User: What chemical problem does this site pose for a nanobody? The target is the host cell division inhibitor Icd-like protein from Alphaproteobacteria.

Target sequence: MSRIPVKPFLITKDEQGMFRLTVRVTRFNSQNYPLVTATLQDETFKTMAATRAFAREFFGAEPGQYATK

Starting nanobody: EVQLQESGGGLVQAGGSLRLSCAASGRTISSLLVGWFRQAPGKEREFVAEILGFSSDTYYADSVKGRFTISRDNAKNTVYLQMNSLKPEDTAVYYCAAYYPASLDYSYWGQGTQVTVSS

Predicted starting complex, target first:
Amino acid sequence: MSRIPVKPFLITKDEQGMFRLTVRVTRFNSQNYPLVTATLQDETFKTMAATRAFAREFFGAEPGQYATK
Amino acid sequence: EVQLQESGGGLVQAGGSLRLSCAASGRTISSLLVGWFRQAPGKEREFVAEILGFSSDTYYADSVKGRFTISRDNAKNTVYLQMNSLKPEDTAVYYCAAYYPASLDYSYWGQGTQVTVSS
Repeated sequence: MSRIPVKPFLITKDEQGMFRLTVRVTRFNSQNYPLVTATLQDETFKTMAATRAFAREFFGAEPGQYATK
Repeated sequence: EVQLQESGGGLVQAGGSLRLSCAASGRTISSLLVGWFRQAPGKEREFVAEILGFSSDTYYADSVKGRFTISRDNAKNTVYLQMNSLKPEDTAVYYCAAYYPASLDYSYWGQGTQVTVSS
């Protein structure tokens, strides 16, 4: 069973055109299946760059750890 | 970069209660997952409880469900473990530990606080 976690920082756009950050934590059960907890953050952002800056400063995000879907 | 300091351990009679504290510094706990582990003499360290600093999600080992409650106070940058209905088998050194969401395992560890439950 492969242990390939989803990318931890999902960035999506709301209906108002604002960016949102969802933090995804992956755990693996005793059979190596991924269990994902996703938490939408309260903050909103006007740009992708601002969203990524928040993830870097607040959650320690690194390049390659973002997803958009 | 994250430092963790446990406190609140001590001697308590079976059936009693104790609250452990884990004060974090260097980073806000609202960006971390924080948990408690314990290790009794001659045994492997075992998971007790975990809380996400950025949500209300909590997780518990089966052996403590219904008796222990993990909580957080982000303003004080502190995580708590409320231990009720204590049993002699809960006797152990309790460790606070933390990790970032992108990590696969706990990266930061406290030095531990002793809990002793007498019959």

Expert: The site mixes greasy and polar groups. The target's strand residues Val23 and Val25 and helical Phe58 and Phe59 offer nonpolar surface, while its Arg27, Thr37, Gln41 and Glu43 need water or polar partners. A binder must cover the first group without stranding the second. All structures and binding outcomes here are computed, and none is measured. Numbering is sequential along each chain, without an antibody scheme, and mutations always refer to the binder.

User: What happens with S31E/L52F/Y59H/P101D? Ser31 hydrogen-bonds to the target's Phe58 backbone, and Leu52 grazes its strands. Tyr59 hydrogen-bonds to target Arg27 and Thr37, and Pro101 rests against target Val23 and Phe59.

Expert: Computed binding goes down, and the binder has no reliable placement. Two new acids beside nonpolar surface may be costly, but no single mutation can be blamed. The start remains the working design.

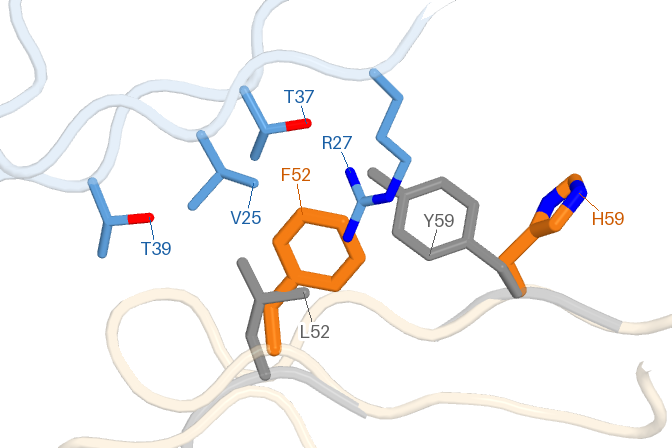
L52F and Y59H, overlaid on the earlier pose near target Val25, Arg27, Thr37 and Thr39, with old side chains gray, new ones orange and target residues blue. Dashes in these pictures mark polar contacts in a single prediction; only those that persist from model to model count as bonds in the text.

User: And L33F/Y100I? Leu33 touches the target's Val25, and Tyr100 its Phe59.

Expert: This design is inferior by the score, with an uncertain pose. Both side chains stay largely hydrophobic, so shape may matter.

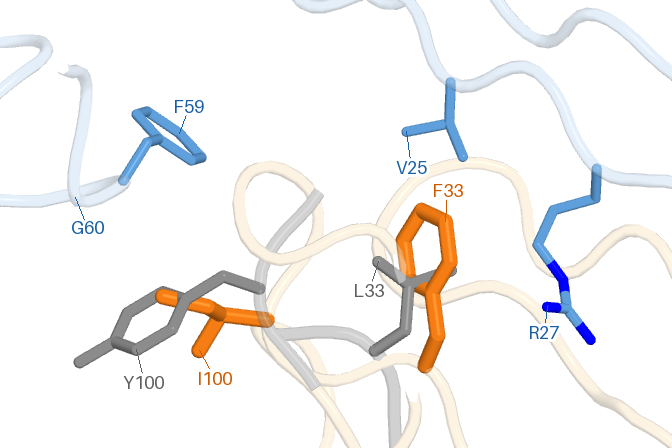
L33F and Y100I with target Val25, Arg27, Phe59 and Gly60.

User: How about T28I/E50F/F54P/Y99V? Thr28 meets target Phe58, and Glu50 forms a salt bridge with target Arg27. The binder's Phe54 covers target Val23, Val25, Thr39 and Phe59, while Tyr99 skims target Val25 and Arg27.

Expert: Computed binding falls, and no dependable complex emerges. Removing both a charge pair and a broadly contacting ring is a plausible cause.

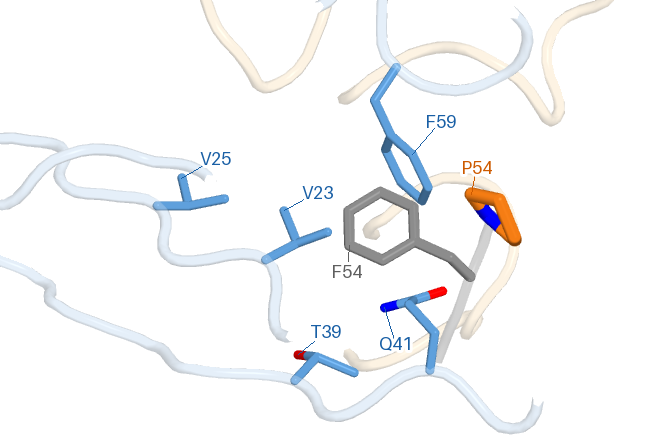
F54P with target Val23, Val25, Thr39, Gln41 and Phe59.

User: What does S31Q do? Besides its hydrogen bond, Ser31 in CDR1 lies against target Phe58 and Phe59.

Expert: It is inferior by the score, and the docking is unsettled. Glutamine can also donate hydrogen bonds, but like the earlier glutamate it may be too long for this spot.

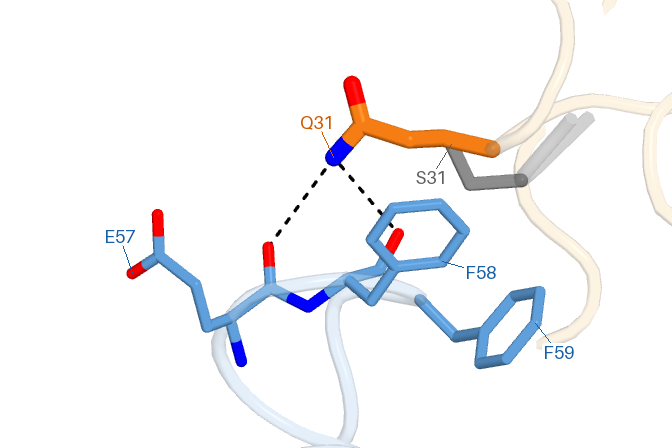
S31Q with target Glu57, Phe58 and Phe59.

User: Take F54L, at the CDR2 ring that spans the target's two valines and Phe59.

Expert: Computed binding goes down, leaving the pose in doubt. Leucine is greasy too, but probably cannot cover what a flat aromatic ring does.

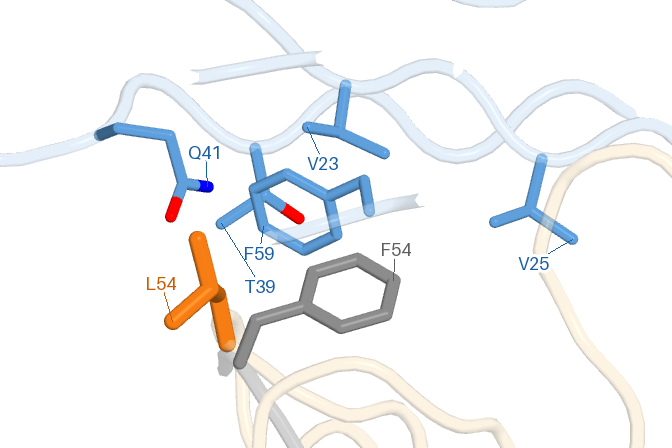
F54L, overlaid on the earlier pose, with target Val23, Val25, Thr39, Gln41 and Phe59.

User: And F54D, replacing that same ring?

Expert: By the score it is inferior, with no trustworthy pose. Aspartate likely loses the nonpolar contact and would be costly to strip of water there.

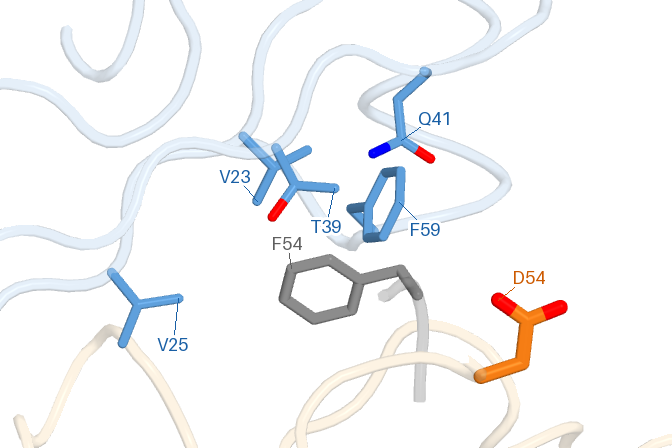
F54D, overlaid on the earlier pose, with target Val23, Val25, Thr39, Gln41 and Phe59.

User: What about R27H/E50K/F54R/Y59D? The binder's Arg27 hydrogen-bonds to the target's Glu57 backbone. Glu50 and Tyr59 hold the target's Arg27, and the binder's Phe54 covers the valines.

Expert: Computed binding drops, and the arrangement is unresolved. Lys50 would face a like charge and Arg54 a greasy patch, though their effects cannot be separated.

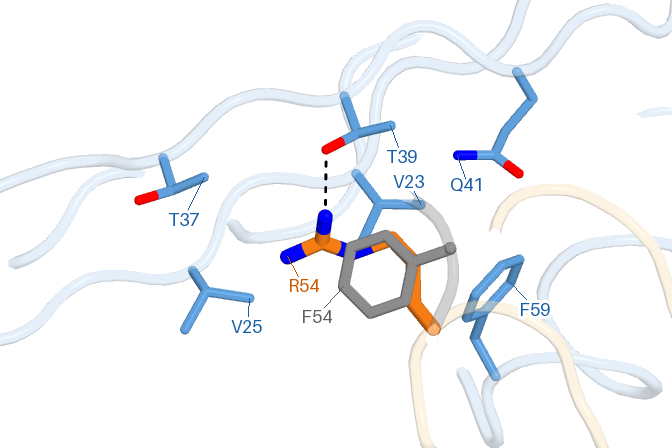
F54R with target Val23, Val25, Thr37, Thr39, Gln41 and Phe59.

User: Consider L52D/P101I. Leu52 brushes target Arg27, Thr37 and Thr39, and Pro101 in CDR3 contacts target Val23 and Phe59.

Expert: The pair is inferior by the score and has no clear binding mode. Proline may help shape the loop, or the added acid may be unwelcome near the binder's Glu50 and Asp57.

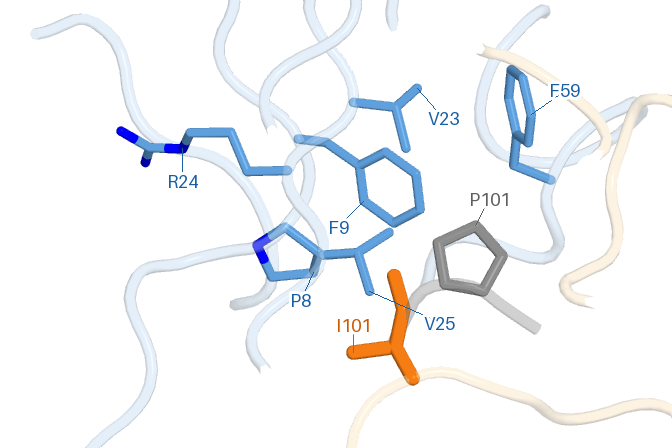
P101I, overlaid on the earlier pose, with target Pro8, Phe9, Val23, Val25 and Phe59.

User: And E50K/D57Q/Y59E/P101I? Glu50 and Tyr59 engage target Arg27, Asp57 grazes target Thr37 and Thr39, and Pro101 meets target Val23 and Phe59.

Expert: Computed binding goes down, without a credible pose. Glu59 could in principle pair with the target's arginine, but apparently does not offset the other changes.

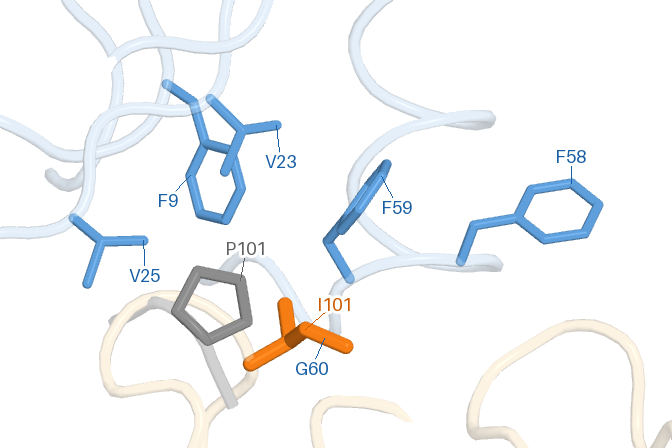
P101I with target Phe9, Val23, Val25, Phe58 and Phe59.

User: What comes of S30R/Y100F? Ser30 only skims target Phe58 and Phe59, and Tyr100 leans on that Phe59.

Expert: This is superior by the score and becomes the working design. Arg30 hydrogen-bonds to target Gln41, forms a salt bridge with target Glu43 and lies along target Phe58. Phe100 keeps the contact with target Phe59. Arginine's reach across a ring to polar partners could explain the gain, but losing the tyrosine hydroxyl may contribute too.

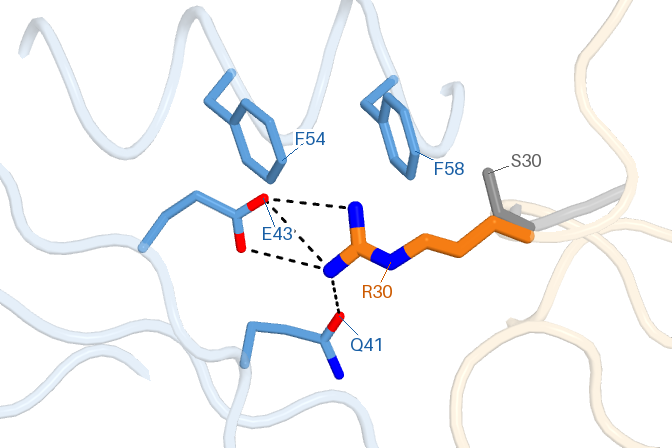
S30R with target Gln41, Glu43, Phe54 and Phe58.

User: On that background, what does S55G do? Ser55 in CDR2 sits against target Thr39.

Expert: Computed binding goes down sharply, and the placement becomes unreliable. Glycine removes a small contact and may loosen the loop, which seems costly in this particular sequence.

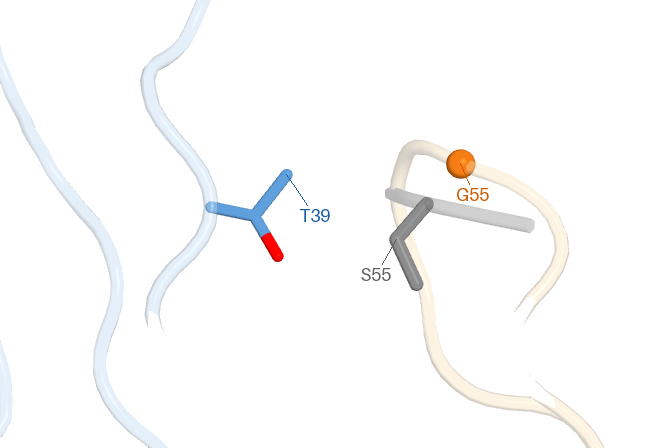
S55G, overlaid on the earlier pose, with target Thr39.

User: How does R27L/E50F fare? The binder's Arg27 now hydrogen-bonds to the backbone of target Glu57 and Phe58, and Glu50 still pairs with the target's Arg27.

Expert: It is far inferior by the score, with no convincing pose. Neither new side chain can make those polar interactions, and either loss could be responsible.

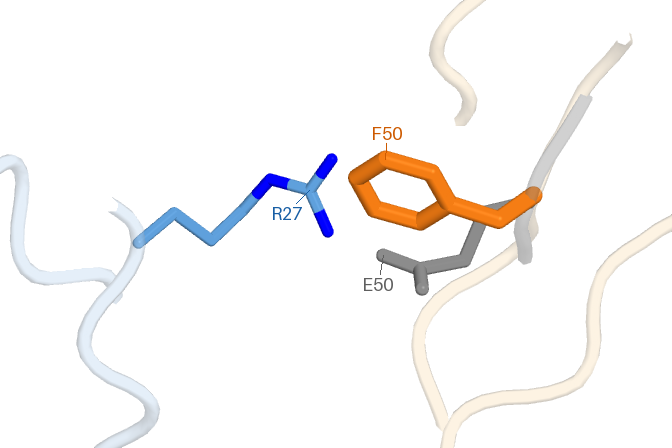
E50F, overlaid on the earlier pose, with target Arg27.

User: And F100M/P101M? Both old residues touch target Phe59, and Pro101 also reaches target Val23.

Expert: Computed binding falls steeply, and the complex is poorly defined. Flexible methionines may be weak substitutes for two rigid rings.

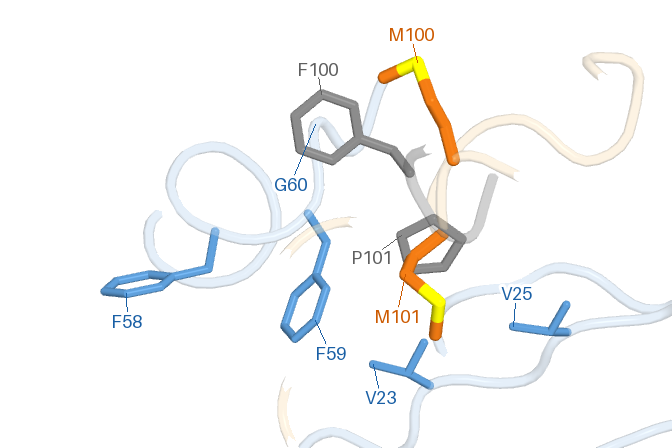
F100M and P101M with target Val23, Val25, Phe58, Phe59 and Gly60.

User: What about Y99K? Tyr99 in CDR3 makes only glancing contact with target Val25 and Arg27.

Expert: Computed binding goes up by a large margin, making this the working design. Lys99 has no persistent contact with the target, although the binder's Phe100 now also touches target Gly60. CDR3 may settle differently, but the contacts do not explain so large a gain.

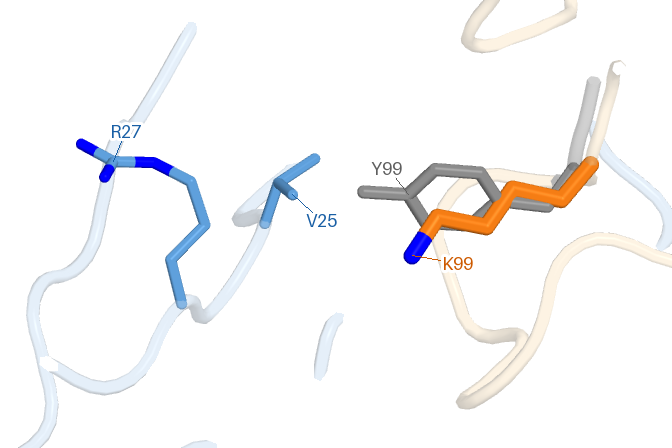
Y99K with target Val25 and Arg27.

User: Then T28S/L33I/S55G/S103R? Thr28, Leu33 and Ser55 contact target Phe58, Val25 and Thr39 respectively, and Ser103 has no regular partner on the target.

Expert: The set is superior by the score and is carried forward as the working design. Ser28 and Ile33 keep their predecessors' contacts, Gly55 only grazes target Thr39, and Arg103 finds no lasting partner. The binder's Phe54 leaves target Thr39 and gains a backbone hydrogen bond to target Gln41.

Glycine may permit that shift, yet S55G alone was strongly unfavorable in the earlier sequence. Its effect seems to depend on context, and none of the four mutations can be credited individually.

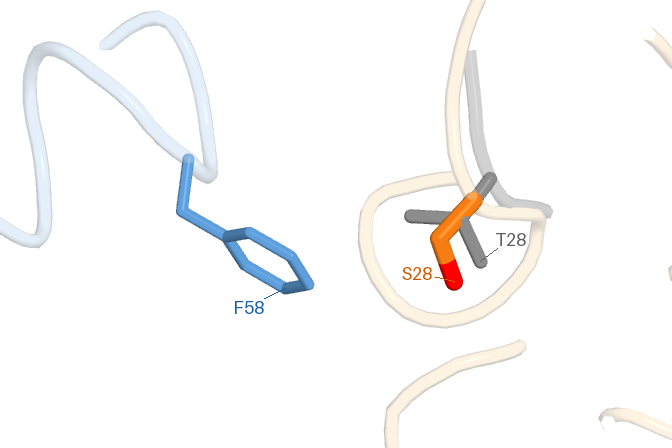
T28S with target Phe58.

User: What happens with D57Q/P101L? Asp57 now rests on target Thr37, and Pro101 on target Val23 and Phe59.

Expert: Computed binding goes down heavily. Gln57 still touches target Thr37, and Leu101 spreads across target Pro8, Phe9, Val23, Val25 and Phe59. Wider contact is therefore no guarantee of a better prediction. Losing proline's rigidity or aspartate's charge may outweigh it.

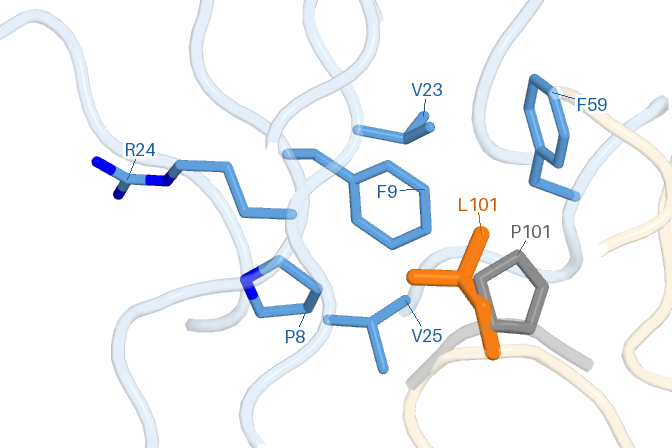
P101L with target Pro8, Phe9, Val23, Val25 and Phe59.

User: And R27F/P101L? The binder's Arg27 bonds to the backbone of target Glu57 and Phe58, while Pro101 sits on target Val23 and Phe59.

Expert: By the score this is far inferior, and its pose is doubtful. A phenyl ring cannot supply arginine's hydrogen bonds, and the proline is gone too, so either change may be at fault.

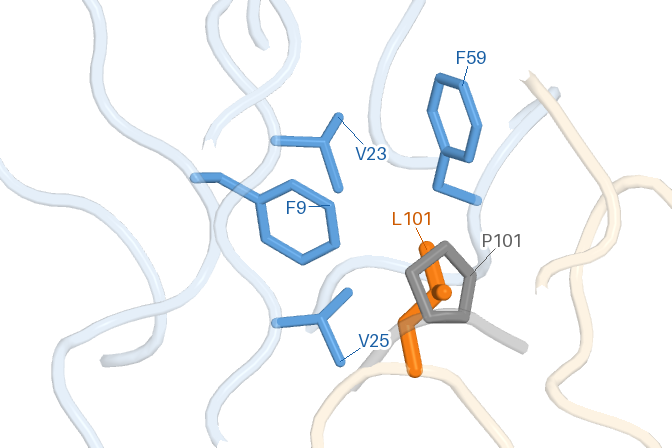
P101L with target Phe9, Val23, Val25 and Phe59.

User: Which design is best overall?

Expert: It is the one carrying T28S/S30R/L33I/S55G/Y99K/Y100F/S103R. It is far superior to the start by the score, and its interface is predicted with confidence.

Final sequence: EVQLQESGGGLVQAGGSLRLSCAASGRSIRSLIVGWFRQAPGKEREFVAEILGFGSDTYYADSVKGRFTISRDNAKNTVYLQMNSLKPEDTAVYYCAAKFPARLDYSYWGQGTQVTVSS

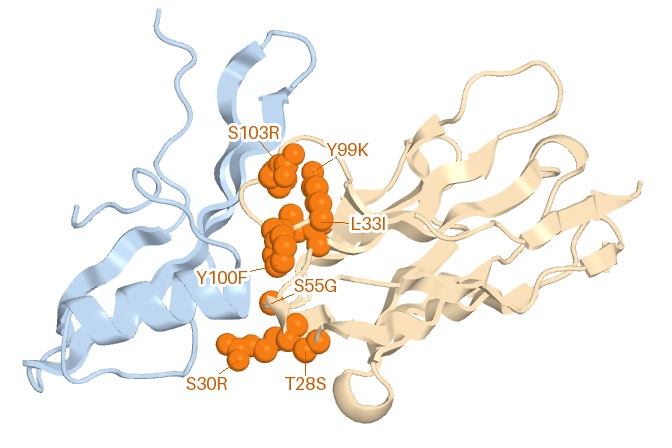
The whole final complex, with the target pale blue, the binder pale orange and side chains that differ from the start as orange spheres.

User: So what does this target want from a binder?

Expert: The predictions favor a closely fitted nonpolar center. The binder's Phe54 covers target Val23, Val25 and Phe59, and neither leucine nor aspartate substitutes for it. Around it, the best design has leucine-sized Ile33 on target Val25, aromatic Phe100 and rigid Pro101 on target Phe59, and small Ala102 against target Pro8 and Phe9. Small polar Ser28 and Ser31 sit beside target Phe58.

At the rim, they favor matched polar partners. The binder's Arg27 bonds to the target's helix backbone, Arg30 reaches target Gln41 and Glu43, and Glu50 and Tyr59 engage target Arg27 and Thr37. Lysine is strongly preferred to tyrosine at binder position 99, for reasons that remain unclear.

The predictions argue against lengthening Ser31, replacing the binder's Phe54, or assuming that Gly55 suits any background. Every design that replaces the binder's Arg27, Glu50, Tyr59 or Pro101 is also inferior by the score, so these are best kept, although each is only changed alongside other mutations.